Researcher: The target is Lin0064 protein from Listeria: MLNTVNGELKINDELIVHPEYQFDEFKNTKYYDGQDGIKIIYLEKIQKIDTYHYFVNLFFKEKQLYSVSLINCDQNISESNEIDRKTIHDKILSENGIQNNVSYNWGKIISEYDPRSNISSIDIFYNIR

The starting nanobody, numbered sequentially, is: QVQLVETGGGLVQAGGSLRLSCAASGNVGLILVMGWYRQAPGKQRELVAAILIGGFTDYADSVQGRFTISRDNAKNAVYLQMNSLTPEDTAVYFCNALVLNTDDGIEIEDYWGQGTQVTVSS

Predicted complex (target, then binder):
Amino acid sequence: MLNTVNGELKINDELIVHPEYQFDEFKNTKYYDGQDGIKIIYLEKIQKIDTYHYFVNLFFKEKQLYSVSLINCDQNISESNEIDRKTIHDKILSENGIQNNVSYNWGKIISEYDPRSNISSIDIFYNIR
Amino acid sequence: QVQLVETGGGLVQAGGSLRLSCAASGNVGLILVMGWYRQAPGKQRELVAAILIGGFTDYADSVQGRFTISRDNAKNAVYLQMNSLTPEDTAVYFCNALVLNTDDGIEIEDYWGQGTQVTVSS
Repeated sequence: MLNTVNGELKINDELIVHPEYQFDEFKNTKYYDGQDGIKIIYLEKIQKIDTYHYFVNLFFKEKQLYSVSLINCDQNISESNEIDRKTIHDKILSENGIQNNVSYNWGKIISEYDPRSNISSIDIFYNIR
Repeated sequence: QVQLVETGGGLVQAGGSLRLSCAASGNVGLILVMGWYRQAPGKQRELVAAILIGGFTDYADSVQGRFTISRDNAKNAVYLQMNSLTPEDTAVYFCNALVLNTDDGIEIEDYWGQGTQVTVSS
């Protein structure tokens, strides 16, 4: 569950990310497997966050986490129907009282469809000035 | 079942280029990540480059700026353009794919090719 007050995201019981989260904290988790120098870390297991399932990516810059990407995997969605995943993401934000593309003091949350890659995601950005 | 087939390896002189190809075939679902790993004799397998479903790419520091990974979603294929090769790039290169499976739970399946040899002579 994302805490919109402080920006904390509990991906699972062992991986809880937050504003200013550092790669050194990630190294203390069971998900660390020598990814030093890698800027994009994808979790190799689908994560259940609340009642939904996601492919989860962590984006680091200068050893600080700046973005988390959640791609809903609850339904088998074909390439031609990718907008259906966007609809699912929008519903999830609405169910949690989260306005799309609204800024918080710790970052922002965006549900978007990228036509260049034809994929939809919920993106959580940290330390957006 | 998904099968990965690599092509494009071979012998090349230092400073030269090669293009590796990998195609996924079979009952291919949603491919979340495709990538290339390499293993030199006596060394552990290491990531070379990966391309995620969103089009994001990541590279090992040793190949940054020399190698380019790209993906053809219509063909379920990934390519590695390798330029400015050095003898230190000599290795067996393996294609890897992470595939979403929703048939029995919601899980990621990990597939590997058999590898293609790249040899860079000085």

Modeller: All structures and binding effects here are computed predictions, not measurements.

Researcher: Binder Gly55 in CDR2 grazes target Ser117, and Leu98 in CDR3 packs against target Tyr42. Would a Gly55Thr, Leu98Ile mutant beat the starting design?

Modeller: Probably not; it is predicted to fall far short, with no reliable pose. Branching near the backbone could strain either loop, but neither edit is isolated.

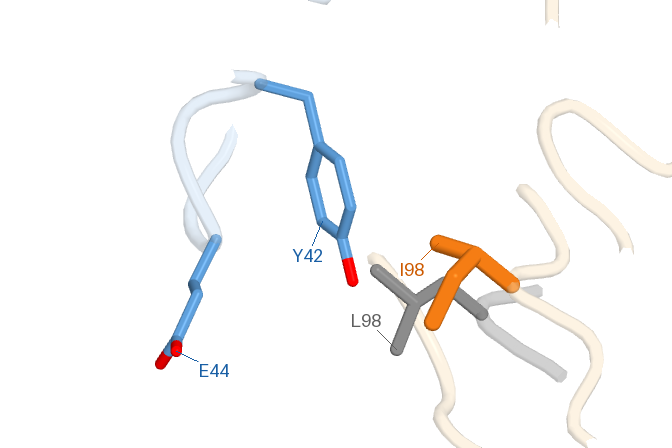
Leu98Ile beside target Tyr42 and Glu44, with the old side chain gray, the new orange and target residues blue. Only one of the repeated predictions is pictured each time, with dashes for its possible hydrogen bonds; only those that persist from model to model count as bonds in the text.

Researcher: Val33 in CDR1 rests on target Tyr42 and Phe55. What does Val33Ile do to affinity?

Modeller: It lowers predicted affinity. Isoleucine touches the same two rings, so its extra carbon may crowd a space that valine already fills.

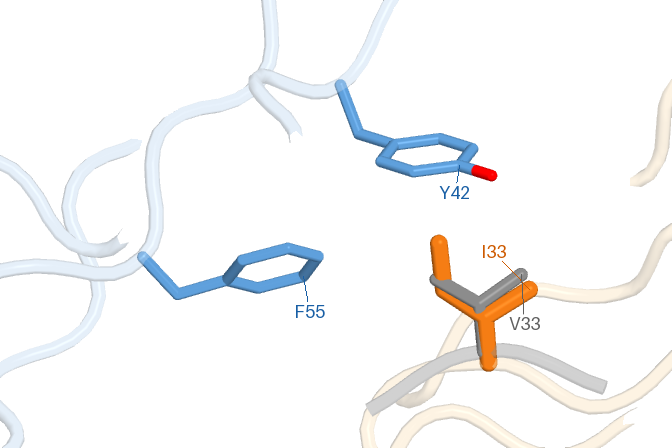
Val33Ile with target Tyr42 and Phe55.

Researcher: In CDR2, Ile53 contacts target Phe55 and Ile119, and Phe56 contacts target Ile40 and Phe59. Ile53Val with Phe56Gln would impair recognition: true?

Modeller: Not true; predicted recognition improves, and this becomes the working design. Val53 keeps Ile119 and Gln56 keeps Phe59. Binder Leu52 gains target Ile40, and binder Asn73 hydrogen-bonds to target Ser117's backbone. Smaller side chains may seat the loop better, though neither edit can claim the credit alone.

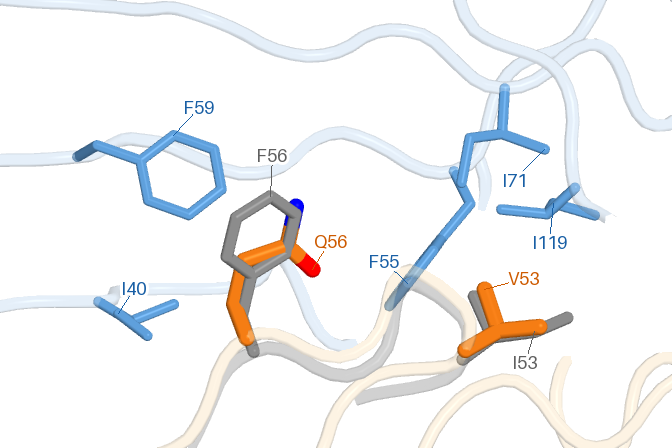
Ile53Val and Phe56Gln with target Ile40, Phe55, Phe59 and Ile119.

Researcher: Asp58 in CDR2 now only skims target Ile38, Lys39 and Ile40. How would an Asp58Asn mutant compare?

Modeller: Its predicted affinity is higher, so the edit stays. Asn58 packs against Ile40 and hydrogen-bonds to its backbone. A neutral amide can donate hydrogen bonds and is probably easier to bury beside isoleucines than a charge.

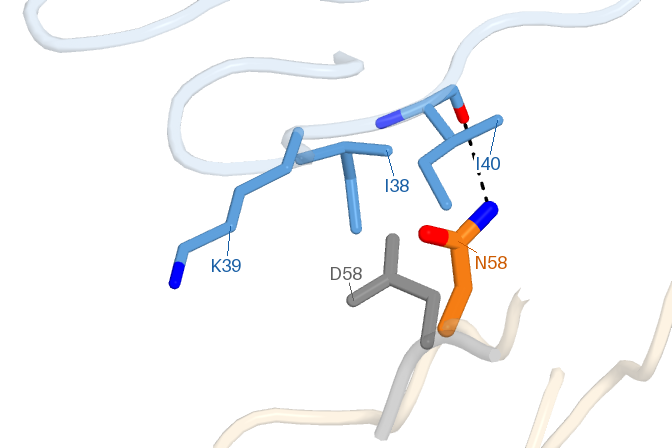
Asp58Asn with target Ile38, Lys39 and Ile40.

Researcher: Leu98 lies against target Tyr42. Does Leu98Phe strengthen binding?

Modeller: No, predicted binding stays about the same, so leucine remains. The ring keeps Tyr42 and reaches target Glu44, suggesting spare room but little reward for filling it.

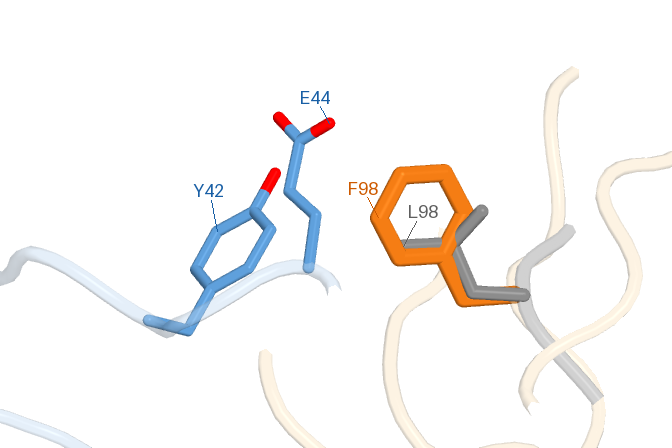
Leu98Phe with target Tyr42 and Glu44.

Researcher: In CDR3, Leu100 touches target Ile46 and Cys73, while Ile108 touches target Glu44, Lys45, Ile46 and Phe55. With Leu100Ala and Ile108Tyr, would binding remain the same?

Modeller: No, it is predicted to drop sharply, and no dependable pose emerges. Alanine may leave a gap around Ile46, tyrosine may be too bulky, or both.

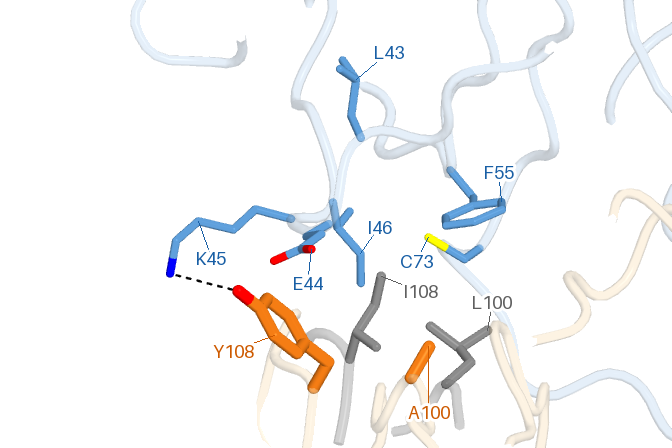
Leu100Ala and Ile108Tyr with target Glu44, Lys45, Ile46, Phe55 and Cys73.

Researcher: Gly54 in CDR2 brushes target Ser117 and Ile119. Would Gly54Asn beat the working design?

Modeller: Probably not; it is predicted to be far weaker. Asn54 meets target Phe55, but the pose shifts, and binder Leu30, Leu52 and Gln56 lose target Ile119, Asn57 and Phe59, respectively. The turn may need glycine's small size or backbone freedom.

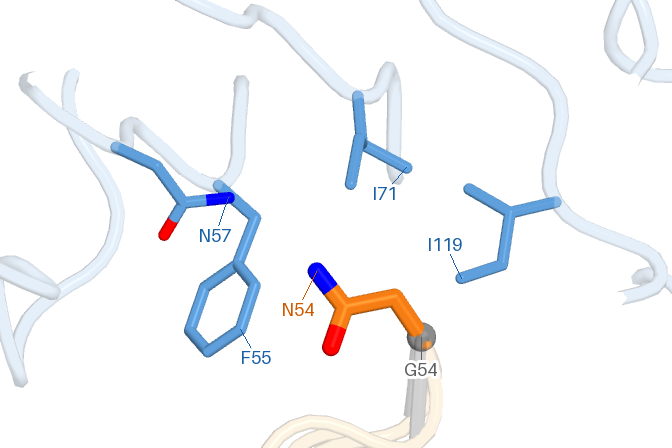
Gly54Asn near target Phe55, Asn57 and Ile119, with the old binder laid onto the new pose.

Researcher: Leu30 in CDR1 contacts target Ile119, and Ile106 in CDR3 contacts target Ile46, His53 and Cys73. What do Leu30Asn and Ile106Val do to affinity?

Modeller: They lower predicted affinity greatly, leaving the pose uncertain. Both remove hydrophobic surface, and their effects cannot be separated.

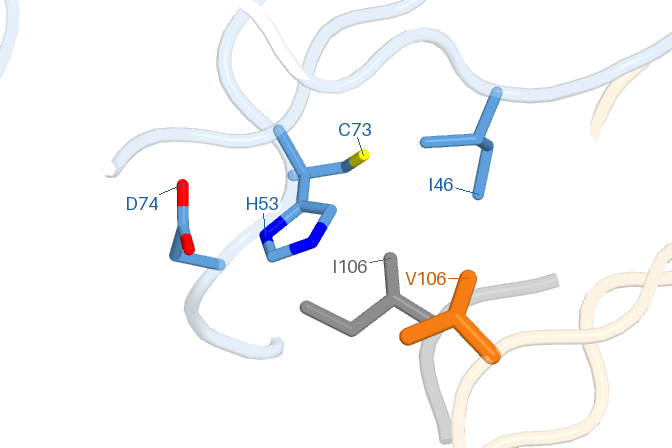
Ile106Val with target Ile46, His53 and Cys73.

Researcher: Take Leu30 alone, against target Ile119. Leu30Thr would impair recognition: true?

Modeller: Not true; predicted recognition holds steady, and the working design stands. Thr30 just grazes target Ile77, and binder Asn73 loses its bond to target Ser117. Both old contacts look dispensable, which casts suspicion on Ile106Val in the previous mutant without proving it responsible.

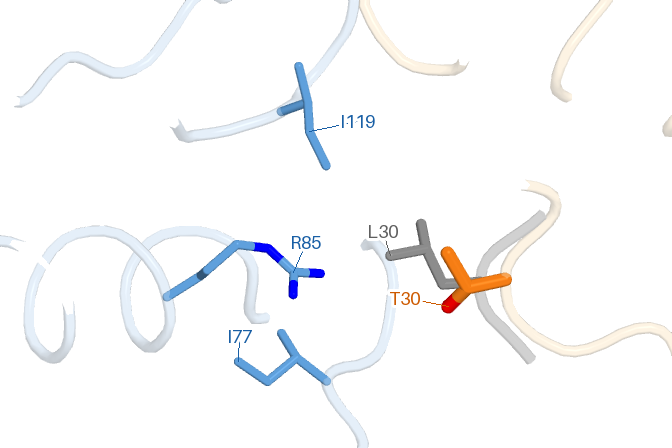
Leu30Thr with target Ile77, Arg85 and Ile119.

Researcher: Leu32 in CDR1 sits on target Phe55, and Thr102 in CDR3 lightly touches target Cys73, Gln75 and Asn76. How would Leu32Val with Thr102Asp compare?

Modeller: Predicted affinity is much lower, with no trustworthy pose. Valine may fit Phe55 poorly, or the new charge may be unwelcome near target Asp74.

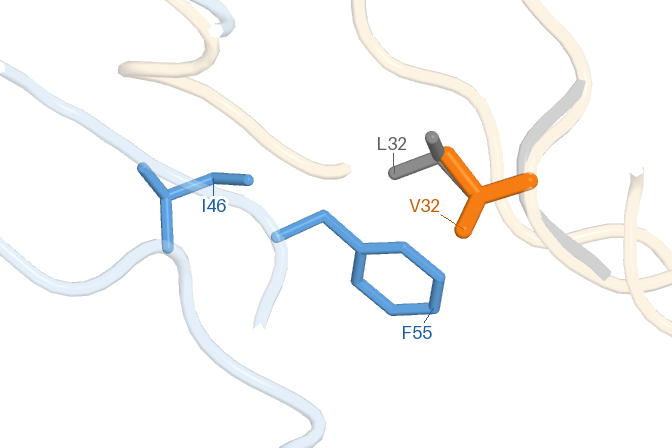
Leu32Val near target Ile46 and Phe55, with the mutant laid onto the earlier design's pose.

Researcher: Staying with Leu32 on target Phe55, does Leu32Phe strengthen binding?

Modeller: No, predicted binding is about level, so leucine stays. Phe32 keeps Phe55 and adds target Ile46, while binder Gly54 gains a backbone hydrogen bond to target Ser117. But binder Leu100 loses Ile46, so the ring may simply take over its neighbour's contact.

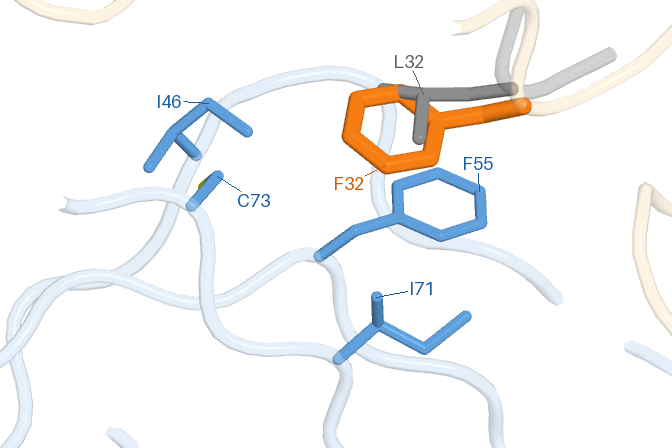
Leu32Phe with target Ile46, Phe55, Ile71 and Cys73.

Researcher: Asp110 in CDR3 has no steady target contact. With Asp110Lys, would binding remain the same?

Modeller: No, it is predicted to increase, and the edit joins the working design. Lys110 forms a salt bridge with target Glu44, which binder Leu98 now also touches. Pairing opposite charges likely outweighs losing binder Leu30's contact with target Ile119 and binder Asn73's bond to target Ser117.

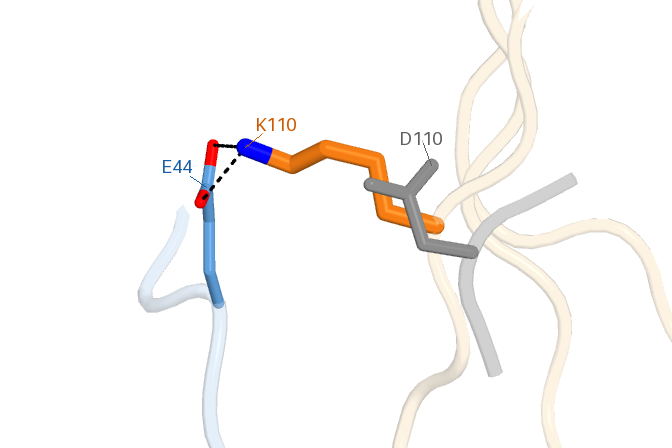
Asp110Lys with target Glu44.

Researcher: Ile108 packs against target Glu44, Lys45, Ile46 and Phe55. Would Ile108His beat the working design?

Modeller: Probably not; the prediction is far weaker binding. His108 hydrogen-bonds to Glu44's backbone but gives up Ile46 and Phe55. Binder Leu52 and Ile106 also lose target Ile40 and Cys73, respectively. A polar ring seems a poor substitute for aliphatic packing here.

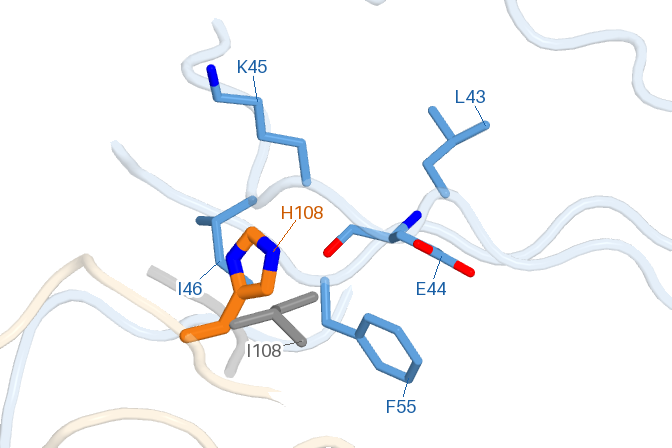
Ile108His with target Glu44, Lys45, Ile46 and Phe55.

Researcher: Leu32 contacts target Phe55, while Asn58 touches target Ile38 and Ile40, bonding to the latter's backbone. What do Leu32Gly and Asn58Asp do to affinity?

Modeller: They lower it in the prediction. Gly32 scarcely reaches Phe55, though Asp58 bonds to the backbones of target Lys39 and Ile40. Among other rearrangements, binder Leu52 trades target Tyr42 for Phe59, and binder Leu100 loses target Cys73. Lost packing and the restored charge could both contribute.

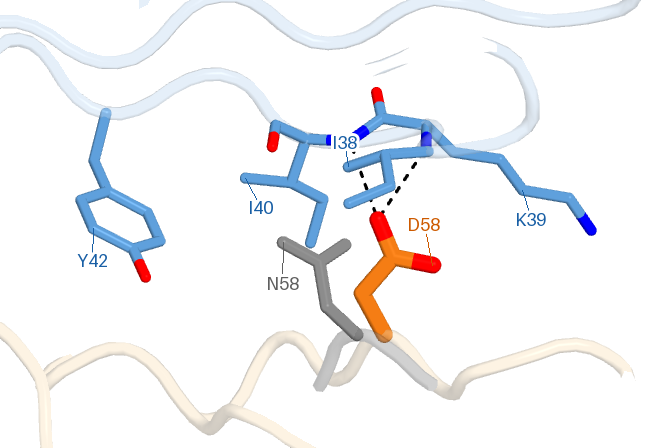
Asn58Asp with target Ile38, Lys39, Ile40 and Tyr42.

Researcher: Gly54 now skims target Asp114, Ser117 and Ile119. Gly54Pro would impair recognition: true?

Modeller: True, predicted recognition is severely impaired. Pro54 packs on Ile119 and makes a backbone hydrogen bond to Ser117, while binder Leu52 loses target Ile40. Those contacts hardly explain the drop; as with asparagine, the turn may depend on glycine.

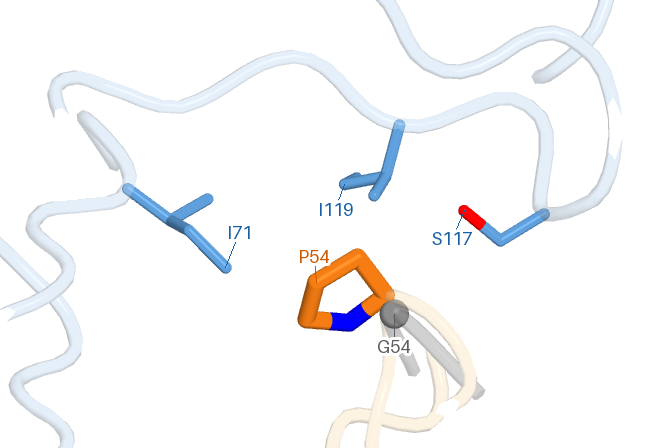
Gly54Pro with target Ile71, Ser117 and Ile119.

Researcher: Leu100 spans target Ile46 and Cys73. How would a Leu100Val mutant compare?

Modeller: Its predicted affinity is lower. Val100 keeps Cys73 but loses Ile46, although binder Asn73 regains its bond to target Ser117. Leucine's reach probably matters, which also fits the earlier mutant containing Leu100Ala.

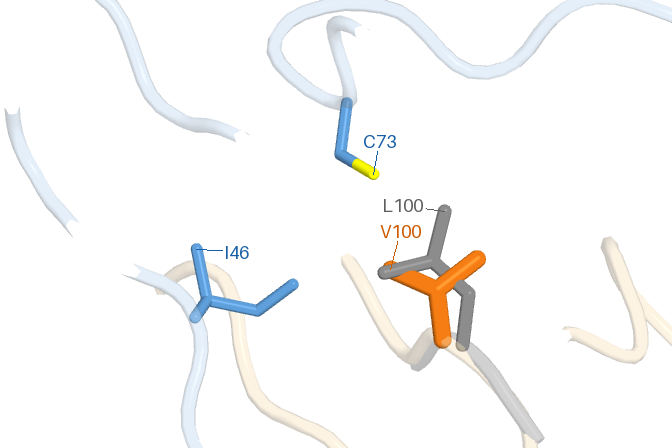
Leu100Val with target Ile46 and Cys73.

Researcher: Leu30 now only brushes target Arg85 and Ile119. Does Leu30Ile strengthen binding?

Modeller: No, predicted binding is essentially unchanged, so leucine is kept. Ile30 grazes target Ile77 and Arg85, and binder Leu47 replaces Asn58 against target Ile38. As with threonine, this position seems peripheral.

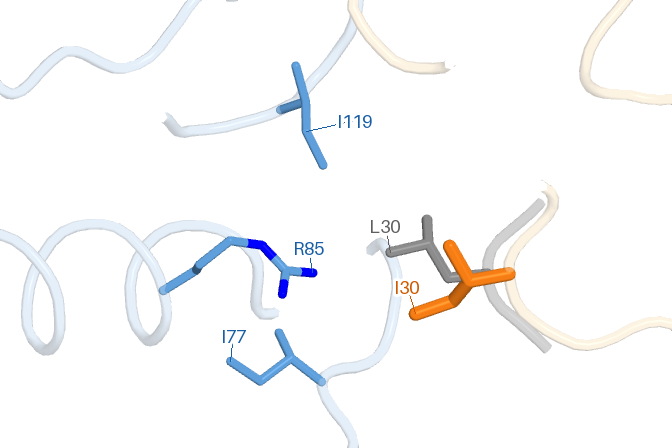
Leu30Ile with target Ile77, Arg85 and Ile119.

Researcher: Which design comes out best?

Modeller: The one carrying Ile53Val, Phe56Gln, Asp58Asn and Asp110Lys. It is predicted to bind far better than the start, with a confidently modelled interface: QVQLVETGGGLVQAGGSLRLSCAASGNVGLILVMGWYRQAPGKQRELVAAILVGGQTNYADSVQGRFTISRDNAKNAVYLQMNSLTPEDTAVYFCNALVLNTDDGIEIEKYWGQGTQVTVSS

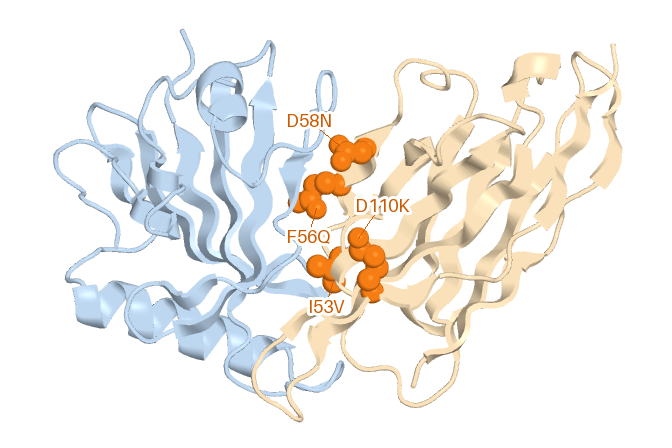
The final complex, with the target pale blue, the binder pale orange and side chains that differ from the start as orange spheres.

Researcher: What does this target want from a binder?

Modeller: The predictions favor closely fitted hydrophobic side chains over target Tyr42, Ile46, Phe55 and Cys73. On the binder, that means valine at 33, leucine at 100, isoleucine at 108 and probably 106, and leucine or phenylalanine at 32 and 98.

In CDR2, they favor Leu52 against target Ile40, Tyr42 and Asn57, glycine at 54, and the Val53 and Gln56 pair facing target Ile119 and Phe59. Polar partners help in two places: neutral Asn58 at target Ile40's backbone, and positive Lys110 beside target Glu44. Binder position 30 tolerates threonine or isoleucine.

They argue against replacing Gly54, enlarging Val33, shortening Leu100 or putting a polar ring at 108. An added hydrogen bond is not expected to pay if it costs hydrophobic packing or loop shape.